# A minibinder against a DUF3617 family protein

The binder covered a surface near the C-terminus of a DUF3617 family protein from Colwelliaceae. On one side, a target helix presented a tyrosine, a methionine and small polar residues. Beside it, strands and loops offered charged side chains and exposed backbone.

Target sequence: MMKYLLISILLLAWSFCVQSEEVFPWIMGKYSVQLKQPCTIQVQVNESLQEINNVFGKNIDCSIANLSQTNIPNAFVIGGGHILIIEKKINIGETCRRVSKALYLPNVGEAVISKKEVKSGNCDGHIEGNSAMYLVSPHLK

Starting binder, 63 residues: QVPPEIKEEMLEKAFRLAMELADRDDPAGDELFEARQRLRESGSMRDYEAAKALYERLKRELQ

Co-folded model of the target and the binder:
């Protein structure tokens, strides 16, 4: 009995580890957002599914950015919708750099990933609101 | 290092001009925004002077 409980706990733990990469959907207003590798964003509103592929290029993994040292998504509410930060990390030796894009989730219309990028010289912080605004600026009416 | 008040003023000016340039599809907006981000991360006088010089040039060219 004890050995089957330990096996079950290990299987559950392994599932949670795999699940963190496939992610539970992030809910933001009317949007449900899920990310799959390589960097494929699935955005659902009711029955409608939109898929955004290869955000950082072919076979490049990414993640939903979090606020520094947390599991809270780096997200913004603006007058026209929501912004969710998507990032890739680049490790060169002992240094870590980031490239960030904004997933714009408008109140009206379809989700769009920014063409502009913001580069950060380290991985310790998170993208500020003005950077998020800059990234989505071409997609605001 | 740059005093916080001076740094924040330059960051705000550079942001507004970069947004205006981006609205006009001018790639100089990206150049200015990158200089802004270097100043934000470093706070150094060197990055401040670089961002200010770029800001002043682009502002003149826009007029």

The structures and outcomes described here all came from a structural model, so they are plausible predictions that no experiment has checked.

In the starting design, F15, A18, M19 and A22 of binder helix 1 lay against the target helix, around M133 and Y134. Binder helix 2 met the same helix through G29, D30, F33 and Q37, and its charged residues reached target K116, S120, G121 and E128. Each round applied one or more changes to the best design so far.

## The E128 loop and the surroundings of target Y134

Round 1 tried R40->Y in binder helix 2, where the arginine lay against target E128 and formed a salt bridge with it. Predicted binding was reduced, and the starting design was kept. The tyrosine still rested on E128 but had no positive charge to pair with it, which probably accounted for the loss in this setting.

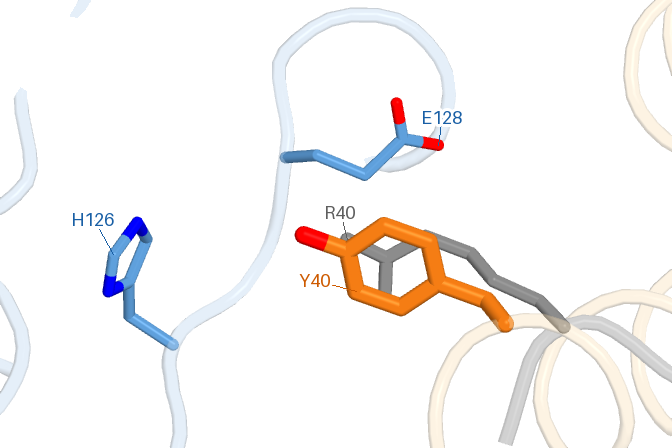
R40->Y beside target H126 and E128, with the old side chain in gray, the new one in orange and target residues in blue. Each close-up shows one of several predicted models, with close polar atoms joined by dashes; the text counts only contacts that most of the models share.

In round 2, G29->A added a methyl group to a helix 2 residue whose backbone hydrogen-bonded to target Y134. The variant scored below the starting design and was dropped. The hydrogen bond survived, so the contacts did not explain the result, although there may have been little room for a side chain so near the tyrosine.

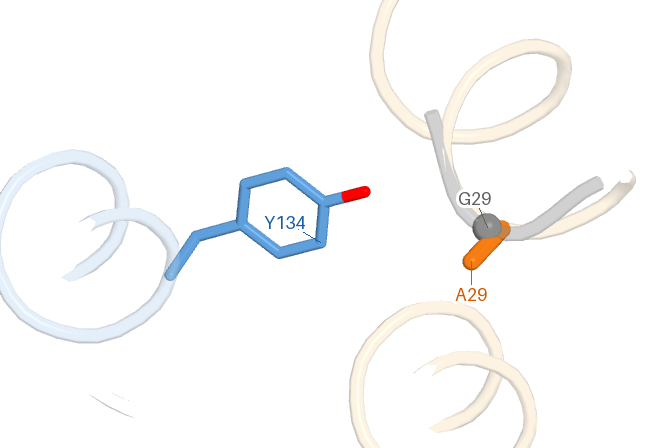
G29->A beside target Y134.

Round 3 made the change M19->H in helix 1, where the methionine lay across target M133, Y134 and S137. Predicted binding was greatly reduced, and the model could no longer place the binder with confidence. Histidine is more rigid and more polar than methionine, and it probably fitted this largely nonpolar patch poorly.

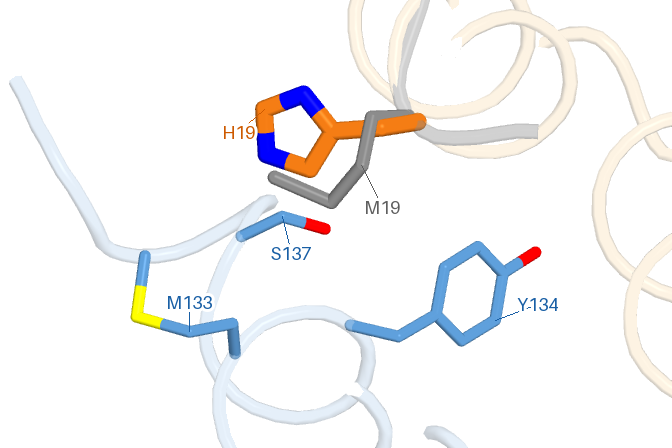
M19->H, laid onto the earlier design's pose, with target M133, Y134 and S137.

## The middle of the interface, from target K119 to Y134

With E34->D, round 4 shortened an acidic side chain of helix 2 that had no consistent contact with the target. This design scored above the starting one and became the best so far. The aspartate only grazed target K119. Holding the charge on a shorter side chain near that lysine may have helped, but so faint a contact was a weak explanation.

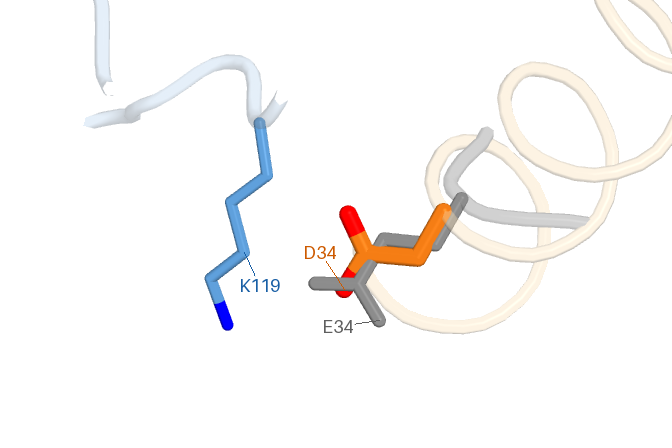
E34->D beside target K119.

Round 5 tested F33->T, replacing a helix 2 ring that rested on target V118, S131 and Y134. The result scored far below the best design so far, and no reliable bound arrangement emerged. Threonine was probably too short and too polar to fill the space between these residues, and it is also a poor helix former.

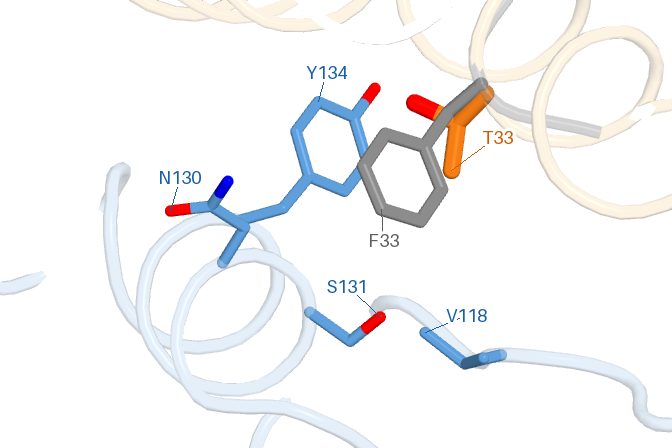
F33->T, laid onto the earlier design's pose, with target V118, N130, S131 and Y134.

Round 6 took the same ring, with its contacts to target V118, S131 and Y134, and tried F33->M. Predicted binding improved, and M33 was carried forward with D34. The methionine touched S131 and Y134, while binder Q37 took over the contact with V118. Binder D34 now lay against target K119 and hydrogen-bonded to its backbone. A slimmer but still hydrophobic side chain may have let helix 2 settle closer to the target strand.

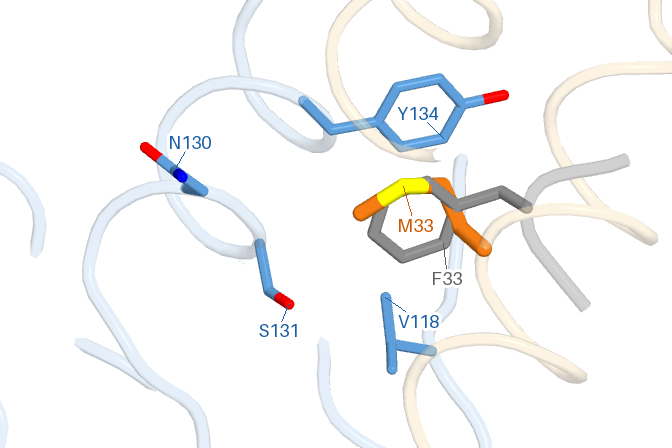
F33->M among target V118, N130, S131 and Y134.

In round 7, A18->S added a hydroxyl to a small helix 1 residue that sat against target Y134. It scored below the best design so far, so the alanine stayed. The serine still touched Y134, but neighboring binder M19 lost its contact with target M133. A likely cost was placing a polar group against the ring without gaining a hydrogen bond to the target.

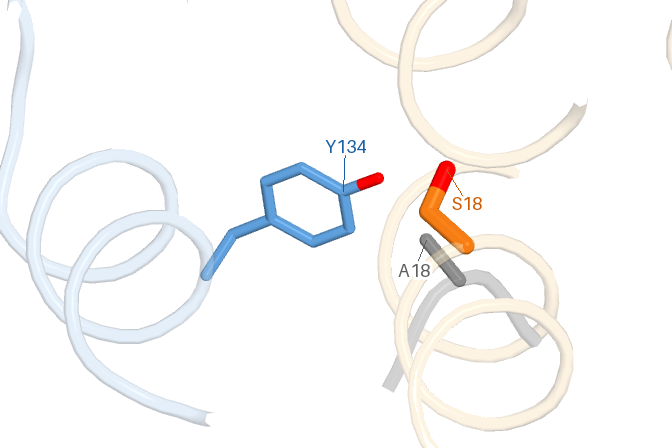
A18->S beside target Y134.

## Binder helix 2 along the target loop and helix

Round 8 combined R16->P/R40->Y. Binder R16, in helix 1, had no lasting contact with the target. Binder R40 by now hydrogen-bonded to the backbone of target H126 and lay against E128, without its earlier salt bridge. The pair improved predicted binding, and both changes were kept.

P16 likewise made no lasting contact, while Y40 hydrogen-bonded to target H126 and rested on E128. Binder Q37 gained contact with target I127 and hydrogen bonds to the backbone of H126 and E128. Binder Q37 and E41 stopped packing against target S120, and binder M19 against target M133. Tyrosine may have fared differently than in round 1 because there was no longer a salt bridge to give up. However, proline, which tends to bend helices, could also have shifted the binder, so neither change could be credited alone.

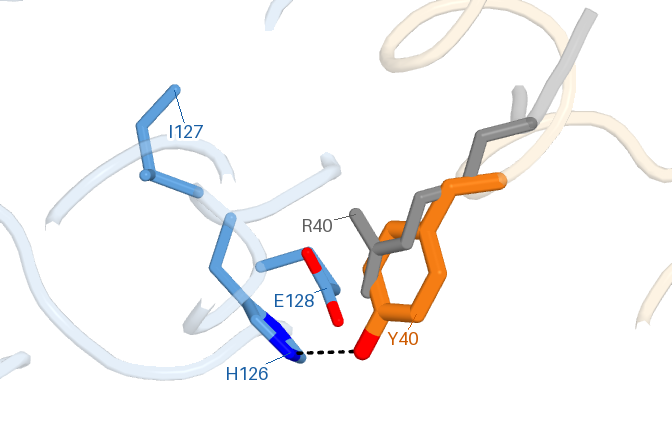
R40->Y beside target H126, I127 and E128.

Round 9 applied M33->F, returning the original ring to where the methionine touched target S131 and Y134. Predicted binding was sharply reduced, and methionine was retained. The phenylalanine reached target N130 as well as S131 and Y134, but binder A18 lost contact with Y134. The ring, tolerated in the starting design, may have propped helix 1 away from the target in this newer arrangement.

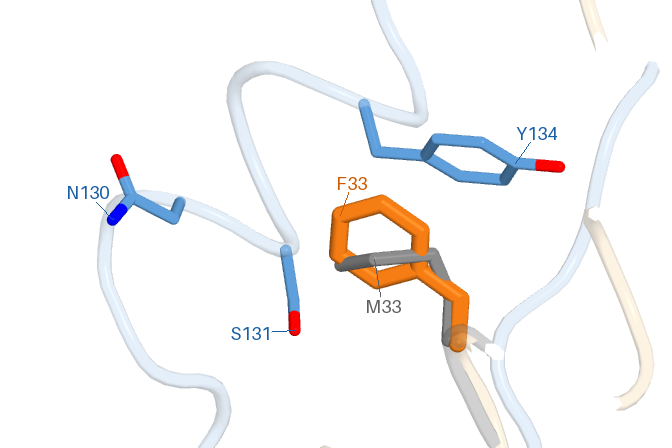
M33->F among target N130, S131 and Y134.

In round 10 the changes were M33->F/E41->S. Binder M33 lay on target S131 and Y134, and binder E41 formed a salt bridge with target R98 and a hydrogen bond with S120. The variant scored far below the best design so far and could not be positioned reliably. Phenylalanine alone had already been very costly. Removing the glutamate's charge and reach may have added to that, but its share could not be separated.

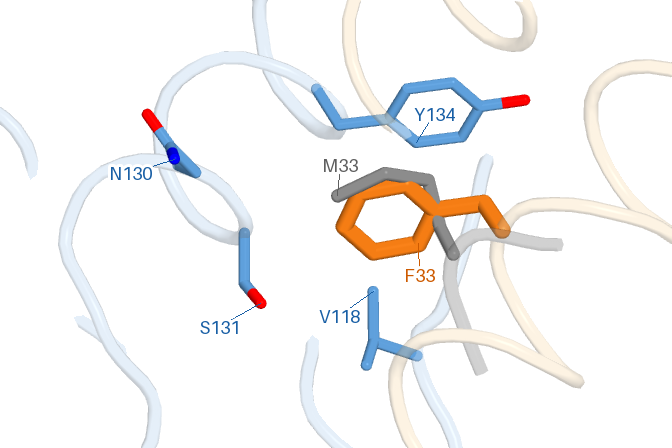
M33->F with target V118, N130, S131 and Y134.

## Around target N130 and S131

Round 11 altered both binder helices with F15->L/R36->T. F15 had covered target N130 and M133, and R36 had formed a salt bridge with target E128. There was a large reduction in predicted binding, and the binder's placement became uncertain. Leucine offers less surface than an aromatic ring, and threonine has neither the length nor the charge of arginine. Either change, or both, could have been responsible.

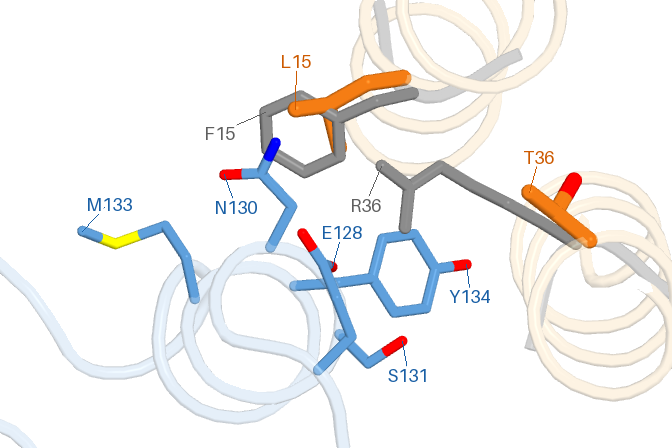
F15->L/R36->T, laid onto the earlier design's pose, with target E128, N130, S131, M133 and Y134.

M33->I, in round 12, put a branched side chain where the methionine met target S131 and Y134. Predicted binding was essentially unchanged, and M33 stayed. The isoleucine kept only the contact with Y134. Taken with the threonine and phenylalanine variants, this suggested that a medium-sized hydrophobic group against the tyrosine mattered more than touching S131.

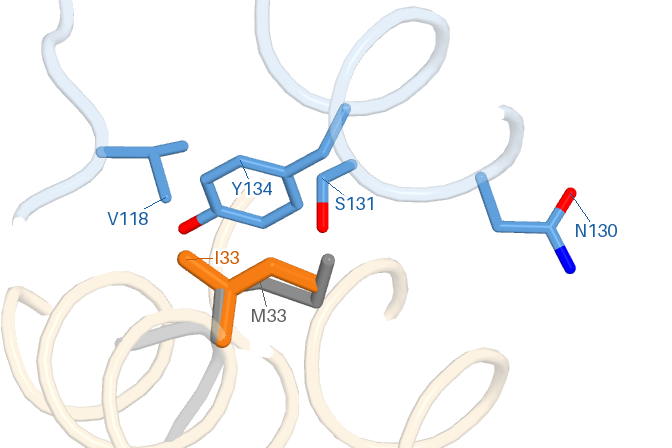
M33->I among target V118, N130, S131 and Y134.

Round 13 paired F15->Y/Q37->M. Binder F15 rested on target N130 and M133. Binder Q37 lay against target V118 and I127 and hydrogen-bonded to S131 and to the backbone of H126 and E128. This design scored far below the best so far, with no dependable model of the complex. Methionine cannot reproduce the hydrogen bonds of a glutamine amide, which made their loss a plausible cause, though the added hydroxyl at binder position 15 may also have interfered.

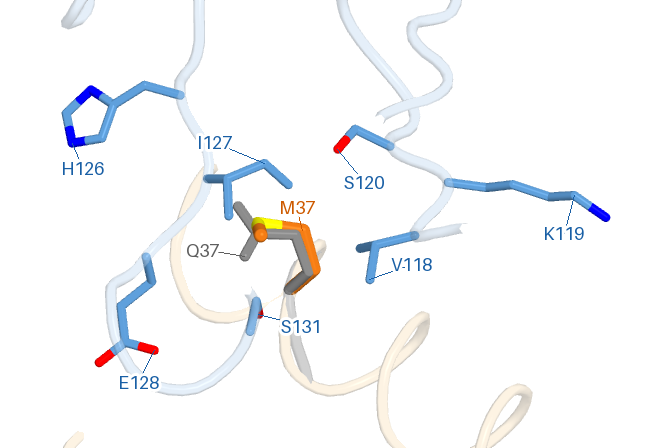
Q37->M, laid onto the earlier design's pose, with target V118, K119, S120, H126, I127, E128 and S131.

## The target lysines and the flanks of Y134

Round 14 tried D30->Q in helix 2. The aspartate formed a salt bridge with target K116 and hydrogen-bonded to target Y134 through both backbone and side chain. Predicted binding was much reduced, and the model found no convincing position for the binder. Glutamine is neutral and longer, so it probably could not link the lysine and the tyrosine as the aspartate had.

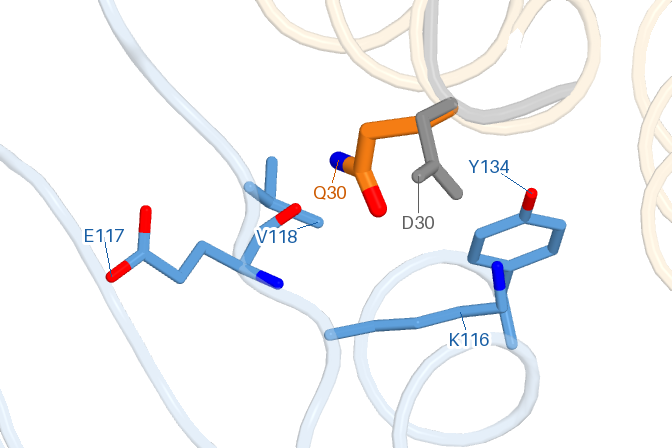
D30->Q, laid onto the earlier design's pose, with target K116, E117, V118 and Y134.

In round 15, D34->S removed the charge from a binder residue that touched target K119 and hydrogen-bonded to its backbone. The variant scored about level with the best design so far and was not adopted. Serine preserved the same interactions, suggesting that a short polar side chain counted for more here than charge. Elsewhere, binder D30 exchanged its salt bridge for packing against target K116 and Y134 and a hydrogen bond to the E117 backbone. Binder Y40 lost its hydrogen bond to target H126. These gains and losses may have offset one another.

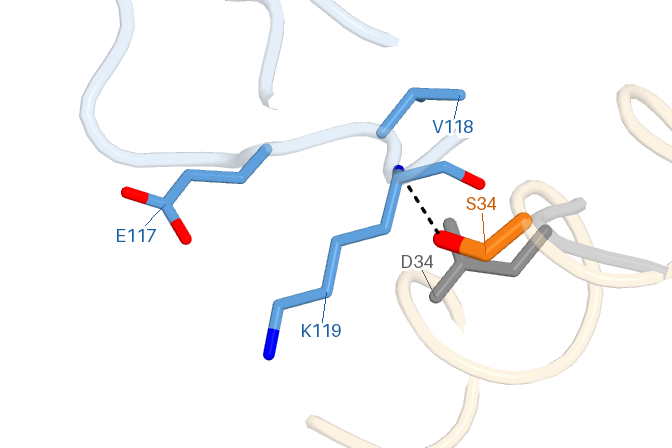
D34->S beside target E117, V118 and K119.

Round 16 introduced A18->W in helix 1, where the alanine's methyl group met target Y134. The design scored far below the best so far, and how it would sit on the target was unresolved. Tryptophan probably could not fit where the helices approached so closely. Together with the serine variant, this pointed to a site suited to something both small and nonpolar.

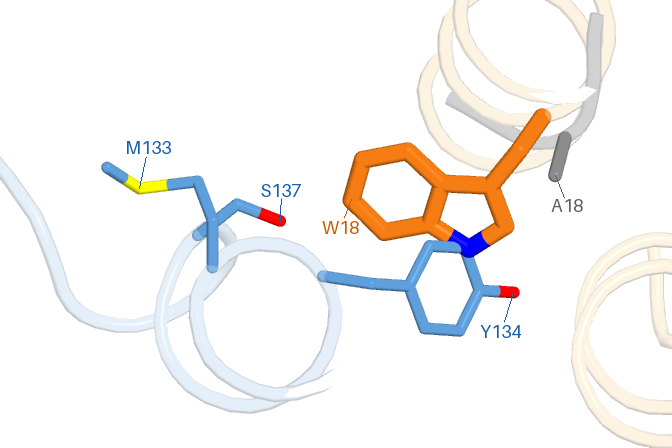
A18->W, laid onto the earlier design's pose, with target M133, Y134 and S137.

## The whole interface

The best design overall came from round 8 and carried R16->P/F33->M/E34->D/R40->Y. It scored far above the starting design, and its interface was predicted with confidence.

Final binder: QVPPEIKEEMLEKAFPLAMELADRDDPAGDELMDARQRLYESGSMRDYEAAKALYERLKRELQ

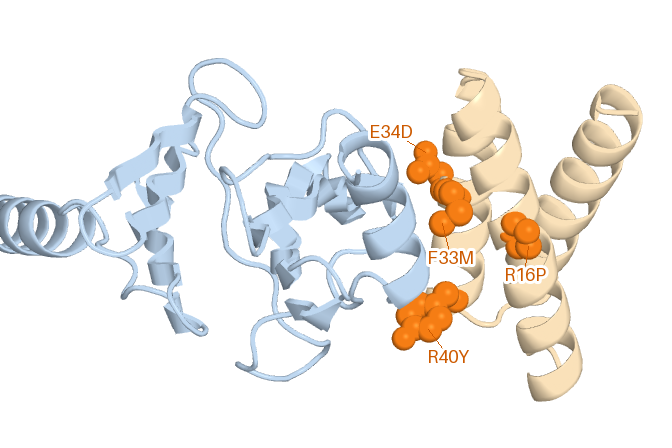
The whole final complex, with the target in pale blue, the binder in pale orange and the side chains that differ from the start as orange spheres.

The predictions favored a binder that fitted closely around target Y134. That meant alanine at binder position 18, methionine at 19, glycine at 29 and a medium-sized hydrophobic residue, methionine or isoleucine, at 33. Aspartate at 30 linked the tyrosine to target K116, and F15 covered target N130 and M133.

Along the target's strands and loops, the favored binder was polar. It had a short hydrogen-bonding residue, aspartate or serine, at 34 and glutamine at 37 to meet the loop backbone, while R36 and E41 paired with target E128 and R98. Support for binder F15, R36, Q37 and E41 was less direct, because none was changed alone. Tyrosine at 40 was favored only alongside P16, in a design that already carried M33 and D34.

The predictions argued against added bulk at binder positions 18 and 29, the polar replacements tried at 18, 19 and 33, and glutamine in place of the acid at 30. They also disfavored phenylalanine at 33, most strongly once P16 and Y40 were present.